Q: The target is a histidine kinase from Betaproteobacteria, possibly a single domain of it: MRVLYIDDDRINSLLFVEACRFAGGVETETAASGAEAMEVVQRWRPDLLVVDLHLPDTNGYALLPALRAQLQAPTLPAFLCTADETALVAGPAQEAGFDGCWSKPVDLQSILAELARRSGHSGLDRN

The starting binder is a nanobody, numbered sequentially along its chain: DVQLQASGGGSVQAGGSLRLSCVASQNGIENYAMGWYRQVPGSQRERVALIAGDITHYAGSVEGRFTISRDNAKNSIYLQMNNLKPEDSAVYYCRATRAGSYWGQGTQVTVSS

In silico complex, binder last:
């Protein structure tokens, strides 16, 4: 499973990558901006997106449909990350097409549980 | 529901310029991926330009000649088309995308030799 993690905080991105490496079965790429994310998806096709709401050059609400259009994948699984209370952004996130919201600092167990659930649908071993 | 109205099409000689406009019925267009598409009869619509926040992206055939922009106060996007060529002749459509997609009515651009 390939995960693109989009967050302008380089330390959070590094911690996410290391956590996914430890969990196994997850290949990761990161982007620190919307422009970088658009570049990454030209050369690398993710299976799931994790998108920060506030980025230096765009917002997660506008970025998600742009990424999905570029990939020609209108239902590509995507989760919004935010420092705000998730109840306050859940409506707008759903309207933008996100499958859920995660609060920052990102709860790693929630991410790993979601990745494991989606890996199980492939029929591959889930250790 | 977002309603989009495209305008600014017309006839121009090769080398000329046109500016297309697309007005959205709702505020908050900065929260959409907005774009311009074009279609020649008998062909599929092709994406010409995309804007999402400050990010812009162009088809290779128009890069350097066309510029997409957004004015949030006017709920509008624009396509500045410079150095027009006969192969740019098409019906141009604007599109707004979030979970779903919304299309404007087309505006005809005709470029003569």
């Amino acid at each position: 499973m390939r995960v693109l993690y989009i967050d302008d905080d380089r330390i959070n991105s590094l911690l996410f990558v290391e956590a996914c490496r430890f969990a196994g079965g997850v290949e990761t790429e990161t982007a620190a901006s919307g422009a970088e994310a658009m570049e990454v998806v030209q050369r690398w096709r993710p299976d799931l997106l994790v998108v920060d709401l506030h980025l230096p050059d765009t917002n997660g609400y506008a970025l998600l449909p742009a990424l999905r259009a570029q990939l020609q994948a209108p239902t590509l699984p995507a989760f919004l990350c935010t420092a705000d209370e998730t109840a306050l952004v859940a409506g707008p996130a759903q309207e933008a097409g996100f499958d859920g919201c995660w609060s920052k600092p990102v709860d790693l167990q929630s991410i790993l549980a979601e990745l494991a659930r989606r890996s199980g649908h492939s029929g591959l071993d889930r250790n | 529901d977002v309603q989009l109205q495209a305008s600014g099409g017309g006839s121009v000689q090769a080398g000329g310029s046109l500016r297309l406009s697309c007005v959205a019925s709702q505020n908050g267009i900065e929260n959409y991926a907005m774009g311009w598409y074009r279609q020649v009869p008998g062909s599929q619509r092709e994406r010409v330009a995309l804007i999402a926040g400050d990010i812009t992206h162009y088809a290779g055939s128009v890069e350097g000649r066309f510029t997409i922009s957004r004015d949030n106060a006017k709920n509008s996007i624009y396509l500045q088309m410079n150095n027009l060529k006969p192969e740019d002749s098409a019906v141009y459509y604007c599109r707004a995308t979030r979970a779903g997609s919304y299309w404007g009515q087309g505006t005809q651009v005709t470029v003569s030799s």

A: All structures and effects on binding here are computed, and none has been measured.

Q: Binder Glu30, in CDR1, hydrogen-bonds through its backbone to target Asn59. True or false: relative to the starting design, p.Glu30Ile would favor binding.

A: True, and strongly so in the prediction, making this mutant the reference for what follows. Ile30 keeps the same backbone bond and adds no contact, so the contacts do not explain the gain.

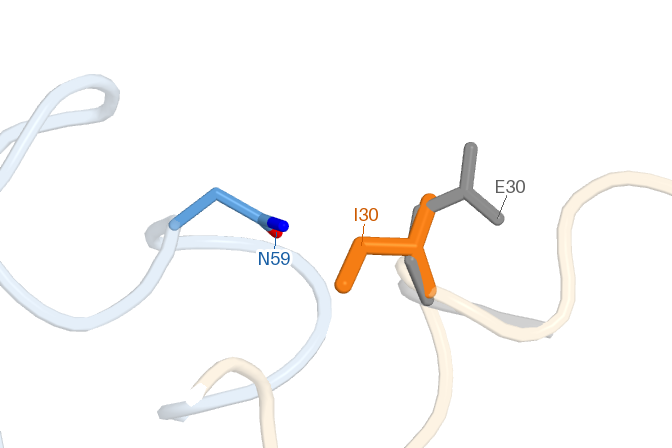
p.Glu30Ile beside target Asn59, with the old side chain in gray, the new one in orange and the target in blue. Here and below, any dashes link polar atoms that lie close in one sampled model; the text counts only contacts that most of the models share.

Q: Binder Asn31 bonds to target Asn59 and rests against Tyr61. In CDR2, Asp54 lies against target Asp57, pairing backbones with it, and in CDR3, Thr97 sits on target Pro65. Following p.Asn31Thr/p.Asp54Arg/p.Thr97Met, how does the binder compare with the reference?

A: It is predicted to bind far worse. Thr31 keeps Tyr61 but loses the Asn59 bond, and Met97 only grazes Pro65 and Ala69. Arg54 adds a bond to the backbone of target Pro56. The losses may outweigh that addition, but no single replacement can be blamed.

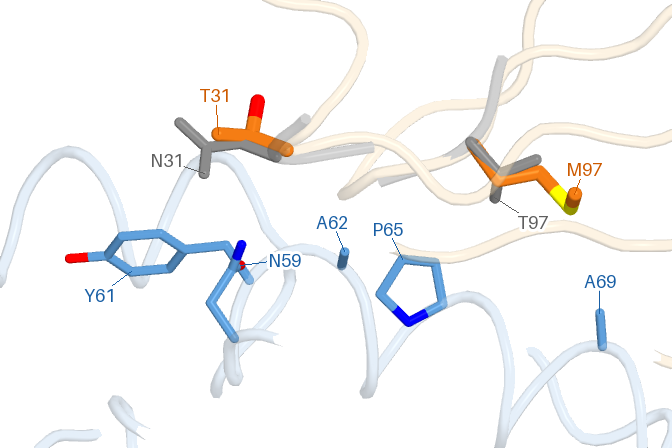
p.Asn31Thr and p.Thr97Met with target Asn59, Tyr61, Pro65 and Ala69.

Q: Binder Ala33, in CDR1, nestles against Pro65 and Ala66 of a target helix. Can you tell me whether p.Ala33Phe damages the interface?

A: Yes, predicted binding suffers badly, and no reliable bound arrangement emerges. Alanine's methyl group already reaches the helix, so there is probably no room for an aromatic ring.

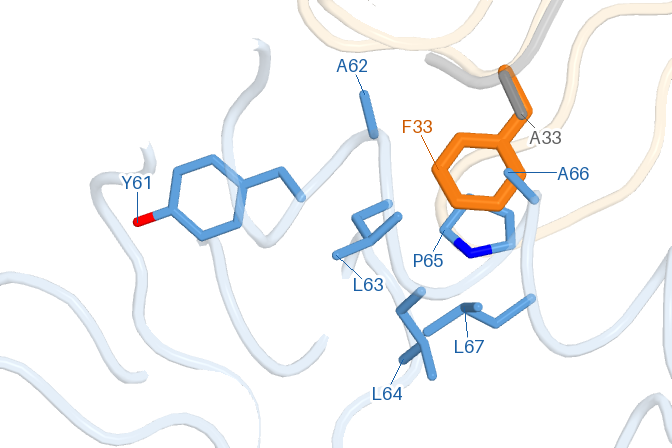
p.Ala33Phe laid onto the reference's pose, near target Ala62, Pro65 and Ala66.

Q: Suppose p.Asn31Ser alone were present, replacing the binder residue that touches target Asn59 and Tyr61. Would this become a poorer binder?

A: Yes, a much poorer one by prediction, with no dependable placement on the target. Serine is still polar, but it may be too short to supply asparagine's contacts.

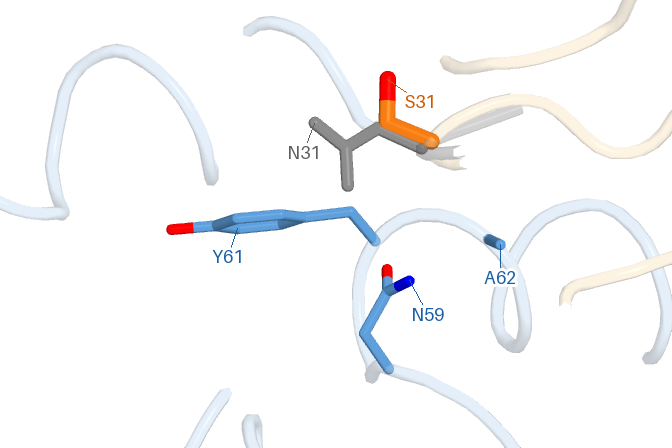
p.Asn31Ser with target Asn59, Tyr61 and Ala62.

Q: Next to Asn31, binder Tyr32 just brushes target Ala62, while Ile55 in CDR2 lies across target Gly34, Ala35, Asp57 and Thr58. Would p.Asn31Tyr/p.Tyr32Val/p.Ile55Tyr be a stronger or a weaker candidate?

A: Much weaker, the prediction suggests, and its position on the target is uncertain. Two new rings could crowd close-fitting sites, though their effects cannot be separated from the loss of Tyr32.

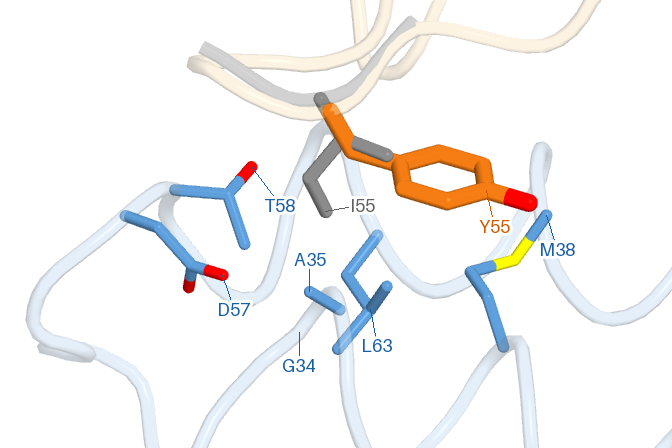
p.Ile55Tyr laid onto the reference's pose, near target Gly34, Ala35, Asp57 and Thr58.

Q: Binder Arg98, in CDR3, leans on target Glu95 and Ala96. True or false: p.Arg98Phe would favor binding.

A: False; it is expected to disfavor binding heavily, and no convincing complex forms. A flexible, positive side chain plausibly suits the acidic Glu95 better than a rigid, uncharged ring does.

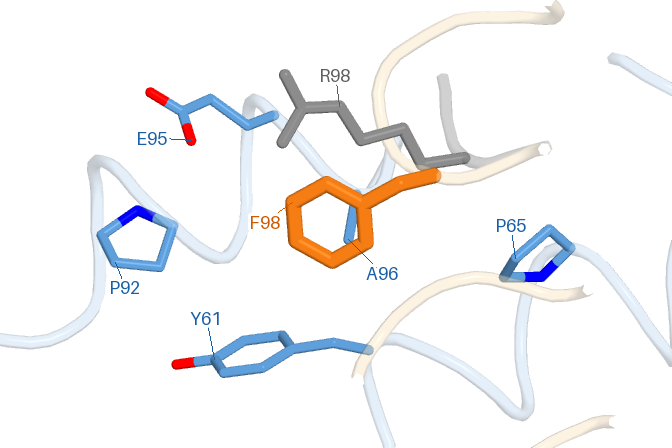
p.Arg98Phe laid onto the reference's pose, near target Pro92, Glu95 and Ala96.

Q: Binder Ile30 has its backbone bond to target Asn59. Following p.Ile30Leu, how does binding compare?

A: It is modelled as far worse, without a trustworthy pose. Leucine is equally large and similarly hydrophobic, so greasiness or the absence of glutamate's charge is not enough here. Isoleucine branches nearer the backbone and might help shape the loop, but the contacts do not establish that.

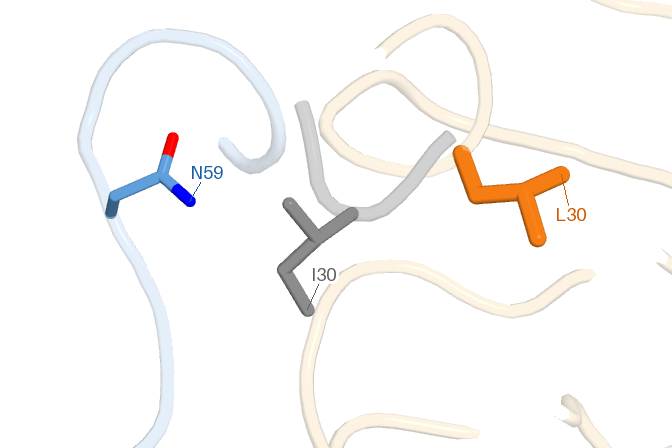
p.Ile30Leu beside target Asn59.

Q: Binder Ala99, in CDR3, makes backbone bonds with target Glu95 and Ala96. Does p.Ala99Arg damage the interface?

A: No, it is predicted to benefit binding, and this mutant becomes the reference. Arg99 keeps the Glu95 backbone pairing, bonds to the backbone of target Gln94 and lies against Gly97. The Ala96 bond goes, as does binder Arg98's contact with Ala96. Arginine's reach and hydrogen-bond donors may suit the exposed carbonyls at the end of this target helix.

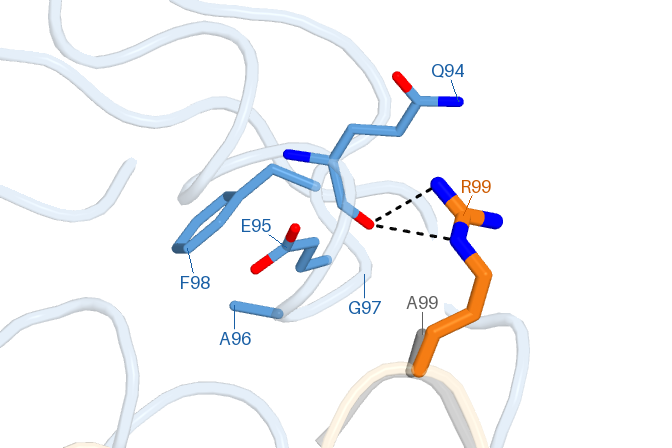
p.Ala99Arg with target Gln94, Glu95, Ala96 and Gly97.

Q: Binder Ile55 covers target Gly34, Ala35, Asp57 and Thr58. Suppose p.Ile55Leu were present. Would the binder be poorer?

A: No, it is computed to be better, and the replacement is carried forward. Leu55 stays on Gly34 and Ala35 but trades the packing against Asp57 and Thr58 for a backbone bond with Asp57. Moving the branch outward may let the two backbones meet.

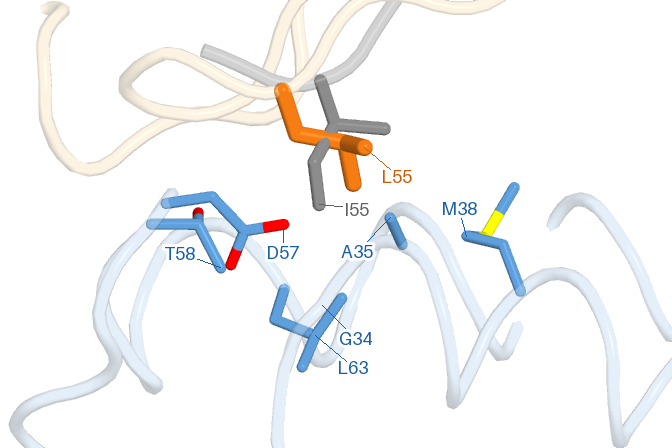
p.Ile55Leu with target Gly34, Ala35, Asp57 and Thr58.

Q: Binder Asp54 pairs backbones with target Asp57, binder His57 in CDR2 hardly reaches target Gln42, and binder Thr97 rests on target Pro65. Is p.Asp54Arg/p.His57Ile/p.Thr97Asp a stronger or a weaker candidate?

A: Stronger, it seems from the prediction, so all three join the reference. Ile57 finds a hydrophobic partner in target Met38. Arg54 and Asp97 keep their predecessors' contacts, while binder Arg99 loses its backbone bond to Glu95. The new packing may help, as may removing a negative charge near target Asp57. Neither is isolated, and Arg54 also appeared in an earlier mutant that fared badly.

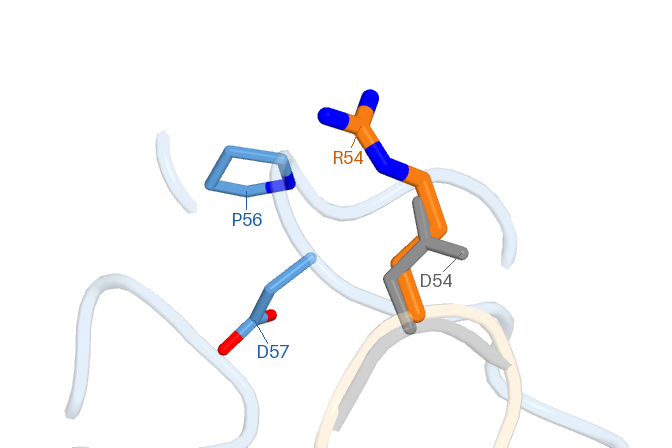
p.Asp54Arg with target Pro56 and Asp57.

Q: In this reference, binder Asn31 rests on target Tyr61 and pairs backbones with Ala62. True or false: p.Asn31Ser would favor binding in this setting.

A: False; predicted binding again falls sharply. Ser31 merely skims Tyr61, Ala62 and Pro65. Since this reference has no bond from Asn31 to target Asn59, lost fit against the helix is the likelier cause.

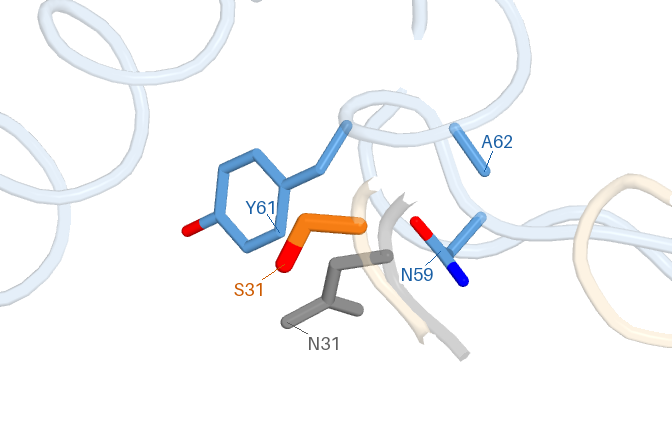
p.Asn31Ser with target Asn59, Tyr61 and Ala62.

Q: Binder Ile30 and Arg54 make backbone bonds to target Asn59 and Asp57 respectively, and Asn31 meets Tyr61 and Ala62. Following p.Ile30Phe/p.Asn31Ser/p.Arg54Lys, how does the binder compare?

A: It is expected to bind far worse. Phe30 touches Asn59 without the hydrogen bond, Lys54 keeps its backbone pairing and also lies against Asp57, and Ser31 again makes only glancing contact. Serine alone causes a large drop, so this says little about the other two.

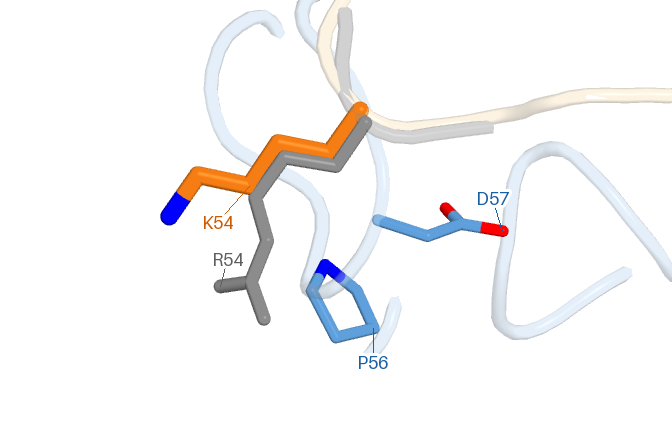
p.Arg54Lys with target Pro56 and Asp57.

Q: Binder Arg99 now only skims the target from Gln94 to Gly97. Can you tell me whether p.Arg99Gly damages the interface?

A: Yes, binding likely suffers in the model, even though Gly99 restores the backbone bond to Glu95 and binder Arg98 regains Ala96. The contacts do not account for this. Arginine's charge may help near Glu95, or glycine may leave the loop too flexible.

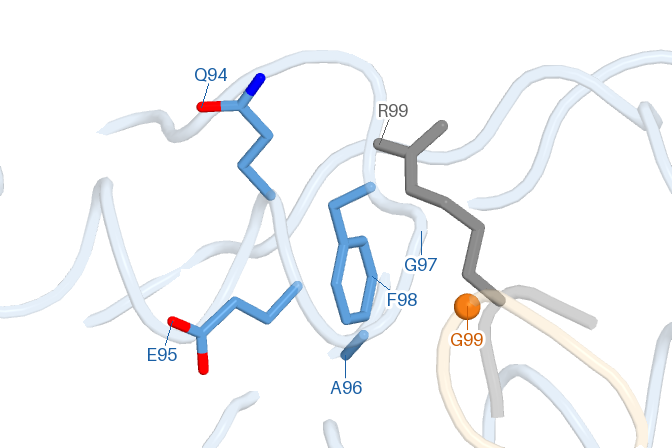
p.Arg99Gly with target Gln94, Glu95, Ala96 and Gly97.

Q: Suppose p.Asn31Asp were present, where the binder meets target Tyr61 and Ala62. Would it become a poorer binder?

A: No, it is predicted to be about as good as before, and the reference keeps Asn31. Asp31 preserves both contacts and adds a bond to target Asn59, with no clear benefit. Aspartate has nearly the same outline as asparagine, which suggests that shape matters more than charge here.

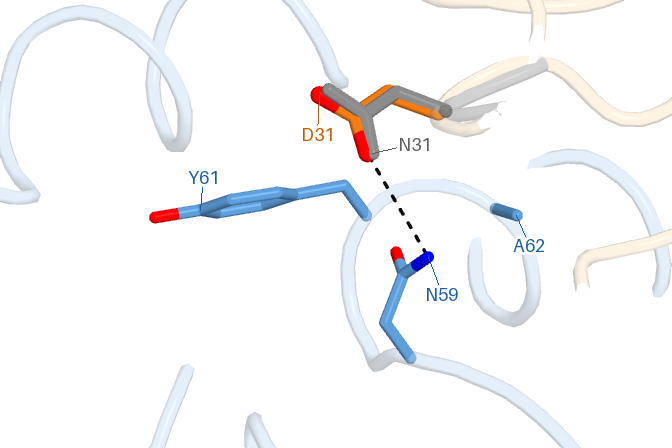
p.Asn31Asp with target Asn59, Tyr61 and Ala62.

Q: Binder Arg95, at the base of CDR3, makes only faint contact with target Ala69. Would p.Arg95Trp be a stronger or a weaker candidate?

A: Far weaker, according to the prediction. Trp95 does settle against Ala69, so the contacts leave the loss unexplained. The bulky ring might disturb the binder's own loop, or the charge might be missed.

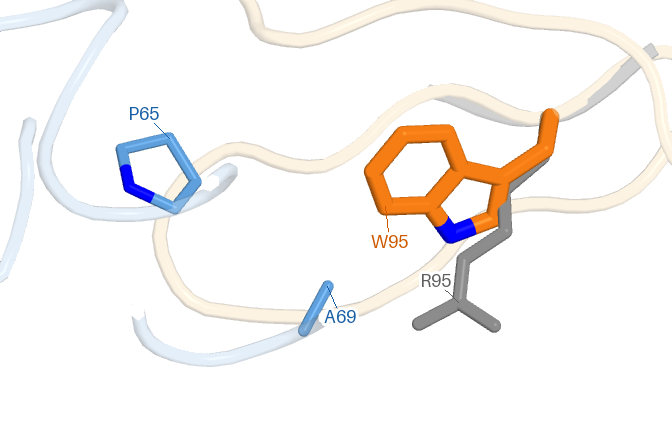
p.Arg95Trp with target Pro65 and Ala69.

Q: Binder Tyr32 brushes target Ala62, and Ala33 sits on Pro65 and Ala66. Binder Ala52, in CDR2, touches Ala62 and bonds through its backbone to target Thr58. True or false: p.Tyr32Leu/p.Ala33Met/p.Ala52Phe would favor binding.

A: False; modelled binding is far worse, and the complex cannot be placed with confidence. Enlarging two alanines that face the helix probably pushes the partners apart. That agrees with p.Ala33Phe, though no replacement is isolated here.

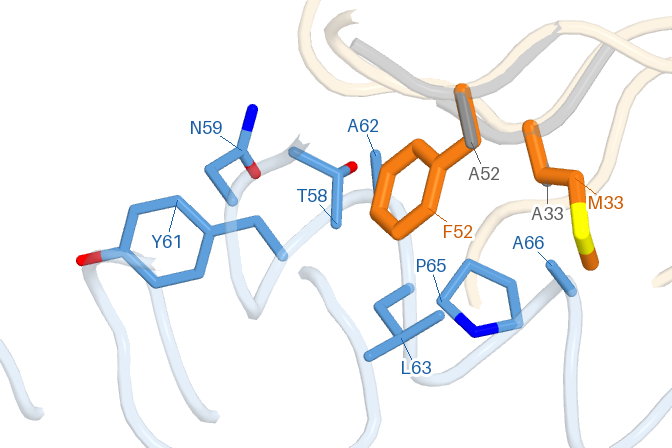
p.Ala33Met and p.Ala52Phe laid onto the reference's pose, near target Thr58, Ala62, Pro65 and Ala66.

Q: Binder Ile30 bonds to target Asn59, Leu55 covers Gly34 and Ala35 while pairing with Asp57, and Arg99 skims Gln94 through Gly97. Following p.Ile30Asp/p.Leu55Ile/p.Arg99Ala, how does binding compare?

A: It is predicted to be worse. Asp30 keeps the backbone bond, and Ala99 touches the target only lightly. Ile55 packs against Asp57 and Thr58 again but loses the backbone pairing, while binder Arg54 gains contact with Asp57. The mutant undoes two earlier gains and returns an acid to position 30, so any of the three could contribute.

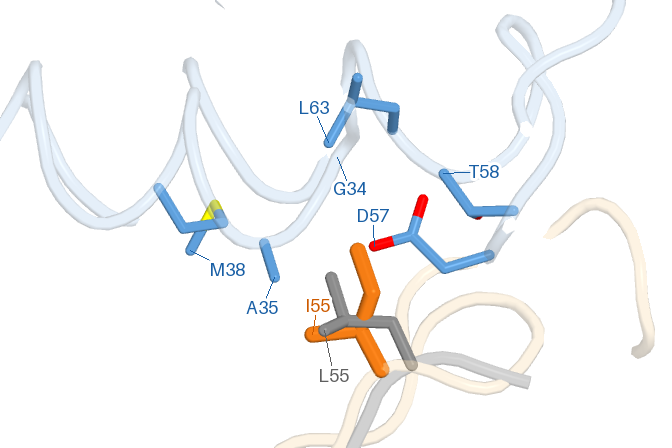
p.Leu55Ile with target Gly34, Ala35, Asp57 and Thr58.

Q: Which design is best overall?

A: The one carrying p.Glu30Ile/p.Asp54Arg/p.Ile55Leu/p.His57Ile/p.Thr97Asp/p.Ala99Arg, which has a confidently modelled interface and is predicted to bind far better than the start.

Its sequence is: DVQLQASGGGSVQAGGSLRLSCVASQNGIINYAMGWYRQVPGSQRERVALIAGRLTIYAGSVEGRFTISRDNAKNSIYLQMNNLKPEDSAVYYCRADRRGSYWGQGTQVTVSS

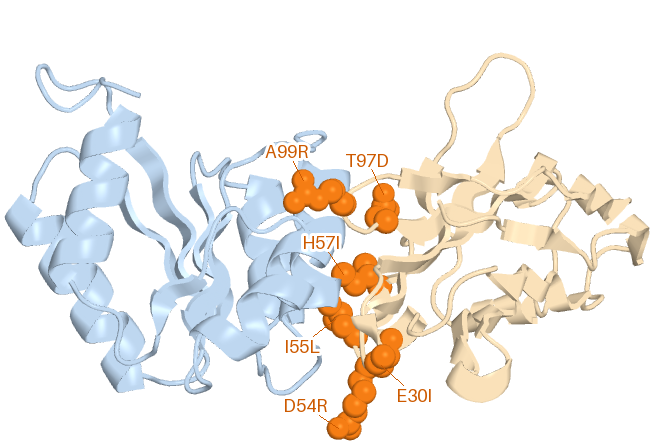
The final complex, with the target in pale blue, the binder in pale orange and the side chains that differ from the start as orange spheres.

Q: What does this target want from a binder?

A: The predictions favor a close fit against the target helix bearing Tyr61, Ala62, Pro65 and Ala66. That means asparagine or aspartate at binder position 31, a small residue at 33 and probably at 52, and isoleucine specifically at 30. Binder Leu50 and Asp97 also rest on this helix, and framework Arg47 bonds to target Gln70.

In CDR2, they favor backbone pairing with target Asp57, with leucine at 55 over Gly34 and Ala35. Binder Arg54 and Ile57, the latter on target Met38, are supported only as a set with Asp97. In CDR3, they favor arginine at 98, which forms a salt bridge with target Glu95 in the final design, and at 99.

They disfavor leucine at binder position 30, serine at 31, glycine at 99 and the aromatic rings tried at 33, 95 and 98. An added contact or a chemically similar replacement does not by itself mean better predicted binding.